Substitutions in an antibody Fv against a Nitrincola DUF1318 protein

The target is the DUF1318 domain-containing protein from Nitrincola: MLHSSQRYLWVLLLLLLSLPAWAQSLDQAKSQGLVGEQLNGYVGIVTRSPSNELRALVTDVNQKRRALYQRSAQDASVALDVFEARAGQRLQERARPGEYIQDANGQWRRK

The starting Fv has a heavy chain (HC) and a light chain (LC), each numbered sequentially: VH: QVQLVQSGAEVKKPGASVKVSCKASGYTFTIYYINWMRQAPGQGLEWMGWIDPESGKPTYADKFQGRVTFTLDTSISTAYMELSRLRSDDTAVYYCARLDVILNAVDYWGQGTLVTVSS VL: DVVMTQSPLSLPVTLGQPASISCRSSQSVTGFLGFSDLHWYLQKPGQSPQLLIYLASKRASGVPDRFSGSGSGTDFTLKISRVEAEDVGVYYCMQTGHLPPTFGQGTKLEIK

Co-folded model of the target and the binder:
């Protein structure tokens, strides 16, 4: 009983630990040139051959961002799309040298 | 519900270092910057810099470059500010505060930590 | 650095009367999308600063509607329609549109 419970606990802990290693950090993905900041406040994929792990990271980040933008726009009484454009501007301004940002034509540029 | 709780007051001699902690709760620690400000007795507010908890990258005000270090322990949602080579004019209340990157606004402040530097 | 200049620096007010505080920046803090990166804080005696107004005109949660902010570009105003005893403290404007963020000198509001 205790031996079996500890085995399931270790499997759950290993799965949790693999999620951080499996779900590549946004900062690492940006520094590797795999993703960048779009004008609309959402992360876009820059690499032409994204892994399934990278796709999952971008989806997760963008879902969390959307929830935050919806709440913040509501609190500030600002239309969501206007708030998203502000977020895009802010995140592109704070991007580090060498990270990708997307211009109005959809082209990726290193900052 | 958002809270920033700082370590207690400190008394230091000139030349020493001080390390102030700031424990965050009630929000996702890694998606908001932590700012550090200070306020000398009877004076206004002064920005010292910030740290991005996602990347761990600090930005320091020029005045403090070379004397201040910002660090994190994300496992306990805690930020640290260490100020070295203390002088008597470093006597101040030191604040951590959360910046909402999108609003570009500091919205929650810690309770402050008085650091007194006296010989 | 962007210099933030508050006026007046000392503001004695009769209870129940309006108050107005000016904040002027040495450079525009209003961006392309029309957001002003100008915020107002109240520091009550013995307390940490608290956010009153963000983005020049938006009241923070829990802030009474007798507080209002206005302005754009380089000129900003905080108004209190009817001053109450709990409004005593030092008011700061802060700009975050330029690095480094900078504060005004503070305006000490007190009941005369």
């Amino acid at each position: 009983m205790l031996h079996s419970s500890q085995r399931y606990l270790w499997v759950l802990l290993l799965l949790l630990l693999s999620l951080p290693a499996w779900a590549q950090s946004l900062d690492q993905a940006k520094s590797q040139g795999l993703v960048g900041e779009q004008l609309n406040g959402y992360v876009g994929i820059v690499t032409r051959s994204p892994s399934n792990e990278l796709r999952a990271l971008v989806t997760d980040v963008n879902q969390k961002r959307r929830a935050l933008y919806q709440r913040s726009a509501q609190d500030a009484s600002v239309a969501l799309d206007v708030f998203e454009a502000r977020a895009g501007q802010r995140l592109q301004e704070r991007a580090r040298p060498g990270e990708y940002i997307q211009d109005a034509n959809g082209q990726w540029r290193r900052k | 519900q958002v809270q920033l709780v700082q370590s207690g007051a400190e008394v230091k001699k000139p030349g020493a270092s001080v390390k102030v902690s700031c424990k965050a709760s009630g929000y996702t620690f890694t998606i908001y910057y932590i700012n550090w400000m200070r306020q000398a007795p009877g004076q206004g507010l002064e920005w010292m810099g910030w740290i991005d908890p996602e990347s761990g990258k600090p930005t320091y005000a020029d005045k403090f470059q070379g004397r201040v270090t910002f660090t994190l322990d994300t496992s306990i949602s805690t930020a640290y500010m260490e100020l070295s080579r203390l002088r008597s004019d470093d006597t101040a209340v030191y604040y951590c505060a959360r910046l909402d990157v999108i609003l570009n606004a500091v919205d929650y402040w810690g309770q402050g930590t008085l650091v007194t530097v006296s010989s | 650095d962007v210099v933030m200049t508050q006026s007046p620096l000392s503001l004695p007010v009769t209870l129940g009367q309006p108050a107005s505080i000016s904040c002027r920046s040495s450079q525009s803090v209003t961006g392309f999308l029309g957001f002003s990166d100008l915020h107002w804080y109240l520091q009550k005696p013995g307390q940490s600063p608290q956010l009153l107004i963000y983005l020049a005109s938006k009241r923070a949660s829990g802030v009474p509607d007798r507080f209002s902010g206005s302005g754009s570009g380089t000129d900003f105003t905080l108004k209190i329609s009817r001053v109450e005893a709990e409004d005593v403290g030092v008011y700061y404007c802060m700009q975050t549109g330029h690095l480094p963020p900078t504060f005004g000198q503070g305006t000490k509001l007190e009941i005369k």

All structures and outcomes here are computed predictions, unverified by experiment.

If the binder carried HC N104D, would its predicted binding get stronger? No, it would weaken, and the starting design remains the baseline. HC N104, in CDR-H3, lies against target R90 and hydrogen-bonds to it. Aspartate might seem a natural partner for arginine, but this variant has no reliable pose, so its contacts cannot explain the loss.

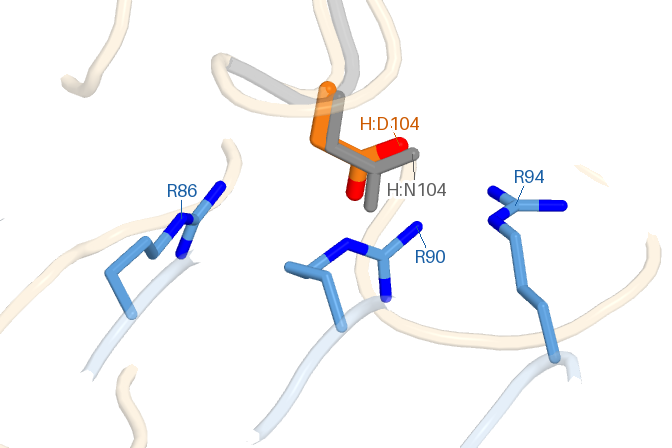
HC N104D laid onto the baseline pose, with the old side chain gray, the new one orange, and target R86, R90 and R94 blue. The close-ups each come from a single predicted structure, whose polar contacts are dashed; some don't hold up in repeat predictions, and the text doesn't count them.

How does HC S55R with HC V101L look for binding? Poor; modelled binding deteriorates. In the baseline, HC S55 in CDR-H2 touches target R96, and the HC V101 backbone hydrogen-bonds to target R90. One arginine beside another may cause repulsion, but the new pose is uncertain and neither substitution is tested alone.

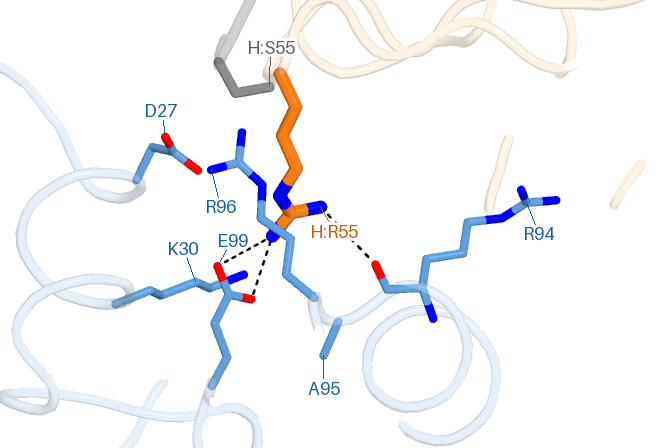
HC S55R with target D27, K30, R94, A95, R96 and E99.

Does HC I102E with LC Y54H weaken or strengthen the predicted grip? It weakens it greatly. HC I102 nestles against target Y69, F83 and A87, while the framework residue LC Y54 rests on target A76. Burying a carboxylate in that largely nonpolar patch is probably costly, though with two substitutions and no dependable pose the blame cannot be assigned.

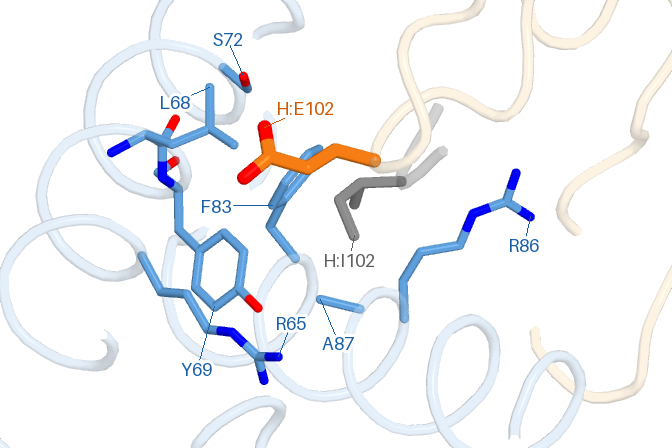
HC I102E laid onto the baseline pose, with target R65, L68, Y69, S72, F83, R86 and A87.

How would you characterise the effect of HC V101I with LC Y54R? Favourable: predicted binding improves, and this variant becomes the baseline. HC I101 keeps the backbone hydrogen bond to target R90, while LC R54 only grazes target D75 and A76. Elsewhere, HC I31 gains contact with target L68, and LC K58 loses its hydrogen bond to the target A76 backbone. The added nonpolar contact may help, but neither substitution can take sole credit.

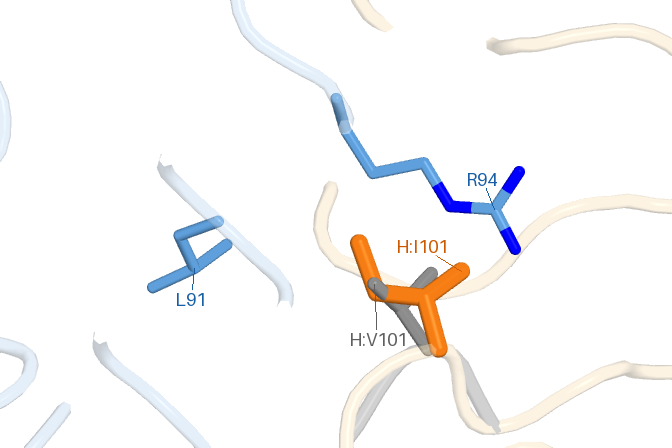
HC V101I with target L91 and R94.

If the binder carried HC Y33D, would its modelled binding get stronger? Yes, it would, and the aspartate is carried forward. This CDR-H1 tyrosine leans on target R94, whereas aspartate forms a salt bridge with it. Pairing with the arginine's charge appears to be worth more here than laying a ring against it.

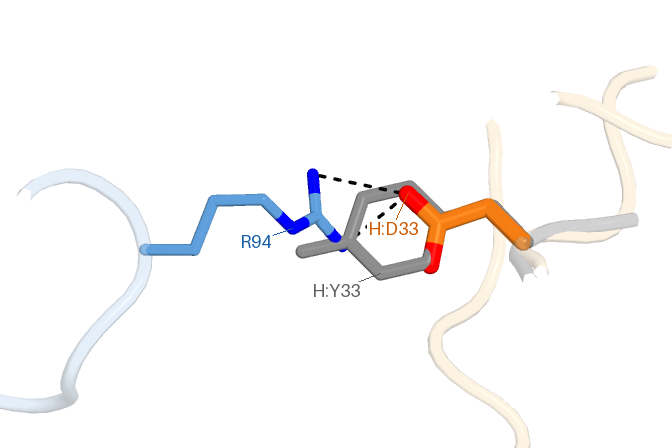
HC Y33D with target R94.

How does LC G97R look for binding? Promising: computed binding improves, and the substitution joins the baseline. The CDR-L3 glycine has no lasting contact with the target, but arginine reaches target E93 and forms a salt bridge. It also comes near the positive charge of target R86, a likely penalty that the gain seems to outweigh.

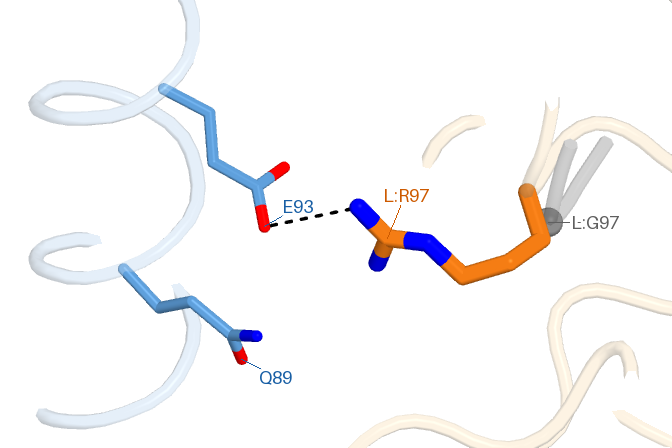
LC G97R with target Q89 and E93.

Does HC N104Q with LC K58L tighten or loosen the predicted grip? It loosens it sharply. HC Q104 still touches and hydrogen-bonds to target R90. In CDR-L2, LC K58 only brushes target A76, S77 and V78, whereas leucine settles against V78. These local contacts look harmless, but the binder adopts a different pose, which may matter more.

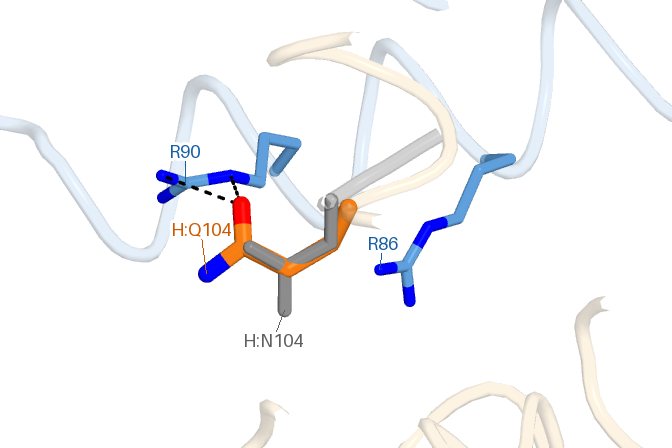
HC N104Q with target R86 and R90.

What is the effect of HC L103Q with LC F35L? Very unfavourable: modelled binding suffers badly. HC Q103 retains the leucine's contact with target F83 and its backbone hydrogen bond to target R86, but brings a polar amide to an aromatic surface. In CDR-L1, LC F35 covers target V82 and R86, while the smaller leucine reaches only R86. Either substitution could be eroding the nonpolar fit along this helix.

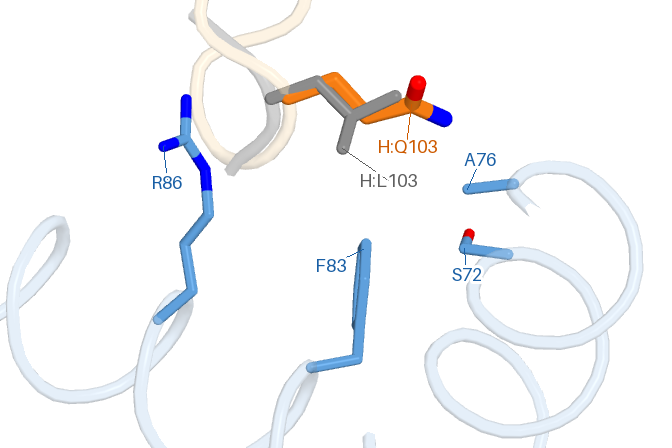
HC L103Q with target S72, A76, F83 and R86.

If the binder carried HC N104W, would it be expected to bind more strongly? No, its predicted binding would be far weaker. The compact asparagine hydrogen-bonds to target R90, and a bulky indole may not fit in its place. The variant cannot be placed reliably, so crowding remains an inference.

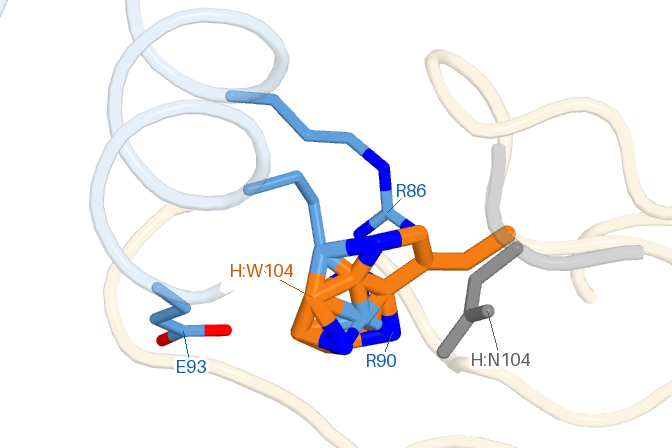
HC N104W with target R86, R90 and E93.

How does HC N104Q look on its own? Poor; predicted binding declines. Glutamine keeps both the packing and the hydrogen bond with target R90, so the contacts do not explain why an extra methylene hurts. The loss is smaller than when LC K58L accompanies it, suggesting that the leucine adds a cost in that pairing.

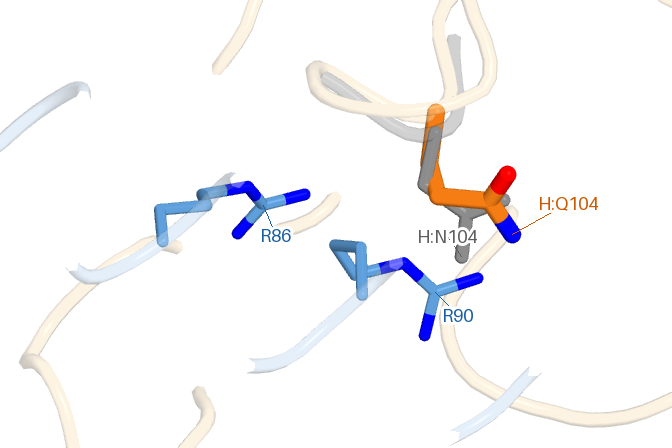
HC N104Q with target R86 and R90.

Does HC D33K weaken or strengthen the computed grip? It weakens it. The salt bridge to target R94 disappears, and lysine finds no steady partner, probably because the two positive charges repel. The pose shifts, and HC D52 also loses its salt bridge to R94. New contacts from LC F32 to target L39 and E93 apparently fail to compensate.

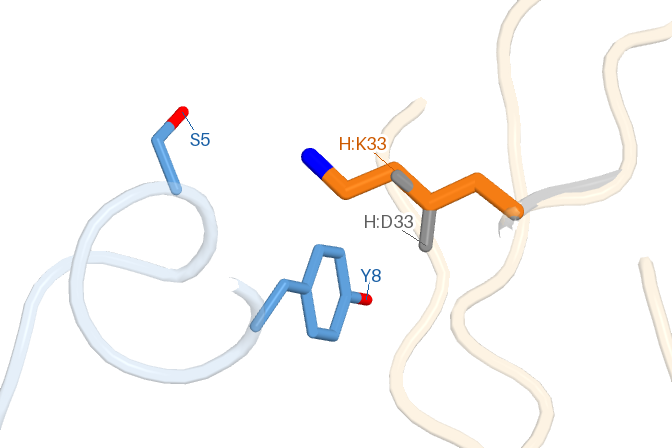
HC D33K, with the baseline binder laid onto the new pose and target S5 and Y8 drawn.

How would you describe the effect of HC I101W with LC K58W? Neutral: predicted binding is about the same, and the baseline stands. HC W101 keeps the isoleucine's contacts and adds packing against target R90 and L91. LC W58 spreads over target A76, V78, V82 and F83, where lysine makes only glancing contact. However, the pose shifts, and HC D33 and HC D52 lose their salt bridges to target R94. Extra packing and lost charge pairing may roughly cancel.

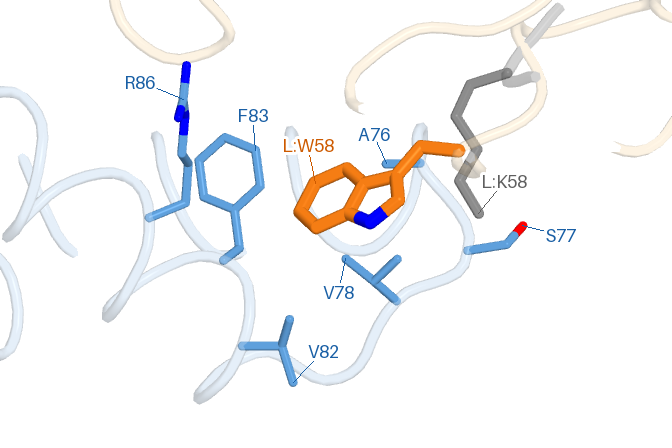
LC K58W with target A76, S77, V78, V82, F83 and R86.

If the binder carried HC I102T, would its modelled binding get stronger? No, it would become much weaker. Threonine still meets target Y69, F83 and A87 and keeps the backbone hydrogen bond to target R86, but no longer packs against that arginine. The pose shifts, bringing HC K57 near the like charge of target R96 and parting HC D52 from target R94. These wider changes may contribute to the loss.

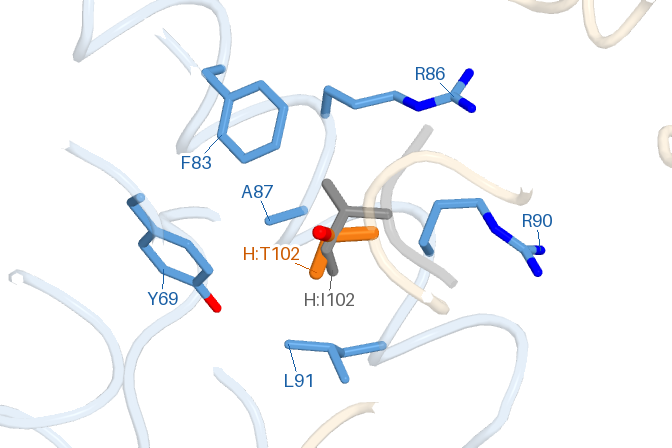
HC I102T with target Y69, F83, R86, A87, R90 and L91.

How does LC L33F look for binding? Poor; computed binding worsens. This CDR-L1 leucine lies along target A85, R86 and Q89, whereas phenylalanine touches only A85. The branched side chain seems to follow the helix surface better than a larger, flat ring.

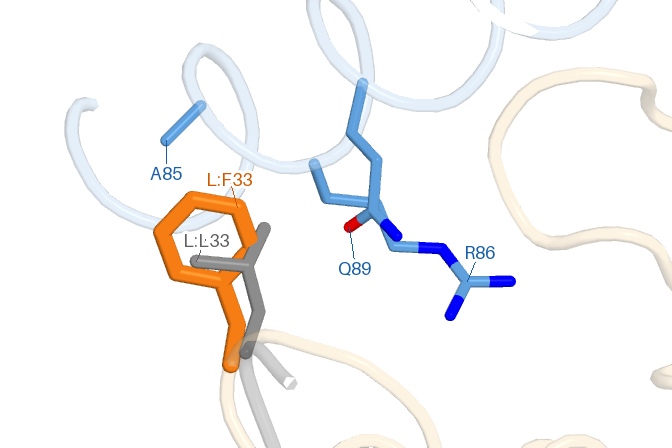
LC L33F with target A85, R86 and Q89.

Does HC I102T with LC R97Q weaken or strengthen the predicted grip? It strengthens it, and both substitutions are kept. LC Q97 has no stable target contact, giving up the salt bridge to target E93 but also removing a positive charge near target R86. HC T102 holds on to target Y69 and F83 and the backbone hydrogen bond to R86. The pose shifts, drawing HC T28 and HC I31 onto target K64, and HC Y32 onto target L68. Since HC I102T alone fares so badly, glutamine makes the difference in this pairing, perhaps by permitting the new fit. Its effect alongside HC I102 is untested.

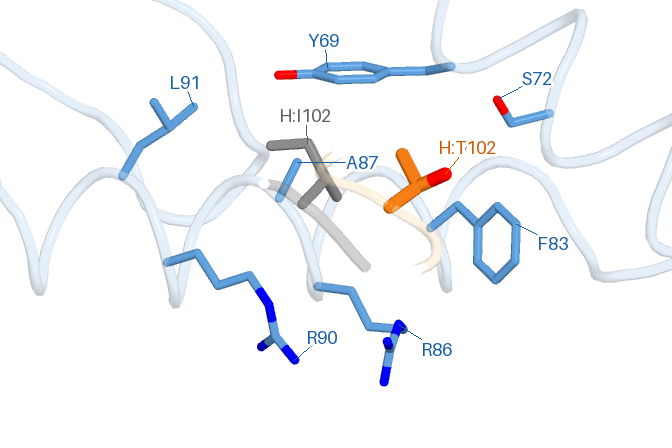
HC I102T with target Y69, S72, F83, R86, A87, R90 and L91.

This last variant ranks best overall and is predicted to bind far better than the start. It carries HC Y33D, HC V101I, HC I102T, LC Y54R and LC G97Q: VH: QVQLVQSGAEVKKPGASVKVSCKASGYTFTIYDINWMRQAPGQGLEWMGWIDPESGKPTYADKFQGRVTFTLDTSISTAYMELSRLRSDDTAVYYCARLDITLNAVDYWGQGTLVTVSS VL: DVVMTQSPLSLPVTLGQPASISCRSSQSVTGFLGFSDLHWYLQKPGQSPQLLIRLASKRASGVPDRFSGSGSGTDFTLKISRVEAEDVGVYYCMQTQHLPPTFGQGTKLEIK

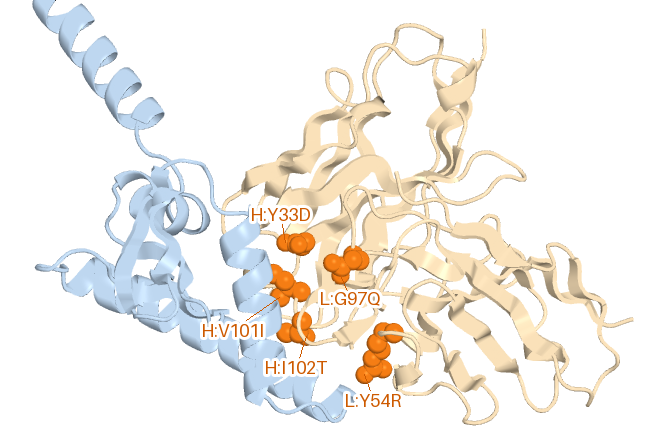
The final complex, with the target pale blue, the binder pale orange, and side chains that differ from the start as orange spheres.

What, then, does this target want from a binder? The predictions favour acidic side chains facing its helical arginines: HC D33 pairs with target R94, and LC D37, never varied here, pairs with target R86 and R90. They also favour nonpolar cover nearby, with HC I101 on target A87 and L91, HC L103 on target F83, and LC F35 across target V78, V82 and F83. The backbones of HC T102 and HC L103 hold target R86, while CDR-H1 rests on target K64 and L68. Beside target R90, HC N104 outranks aspartate, glutamine and tryptophan.

The predictions disfavour lysine at HC position 33 and phenylalanine at LC position 33. Glutamate at HC position 102 and glutamine at HC position 103 are suspect too, though each appears only with a second substitution. Threonine at HC position 102 is favoured with LC Q97 and strongly disfavoured with LC R97, so those two positions are best chosen together.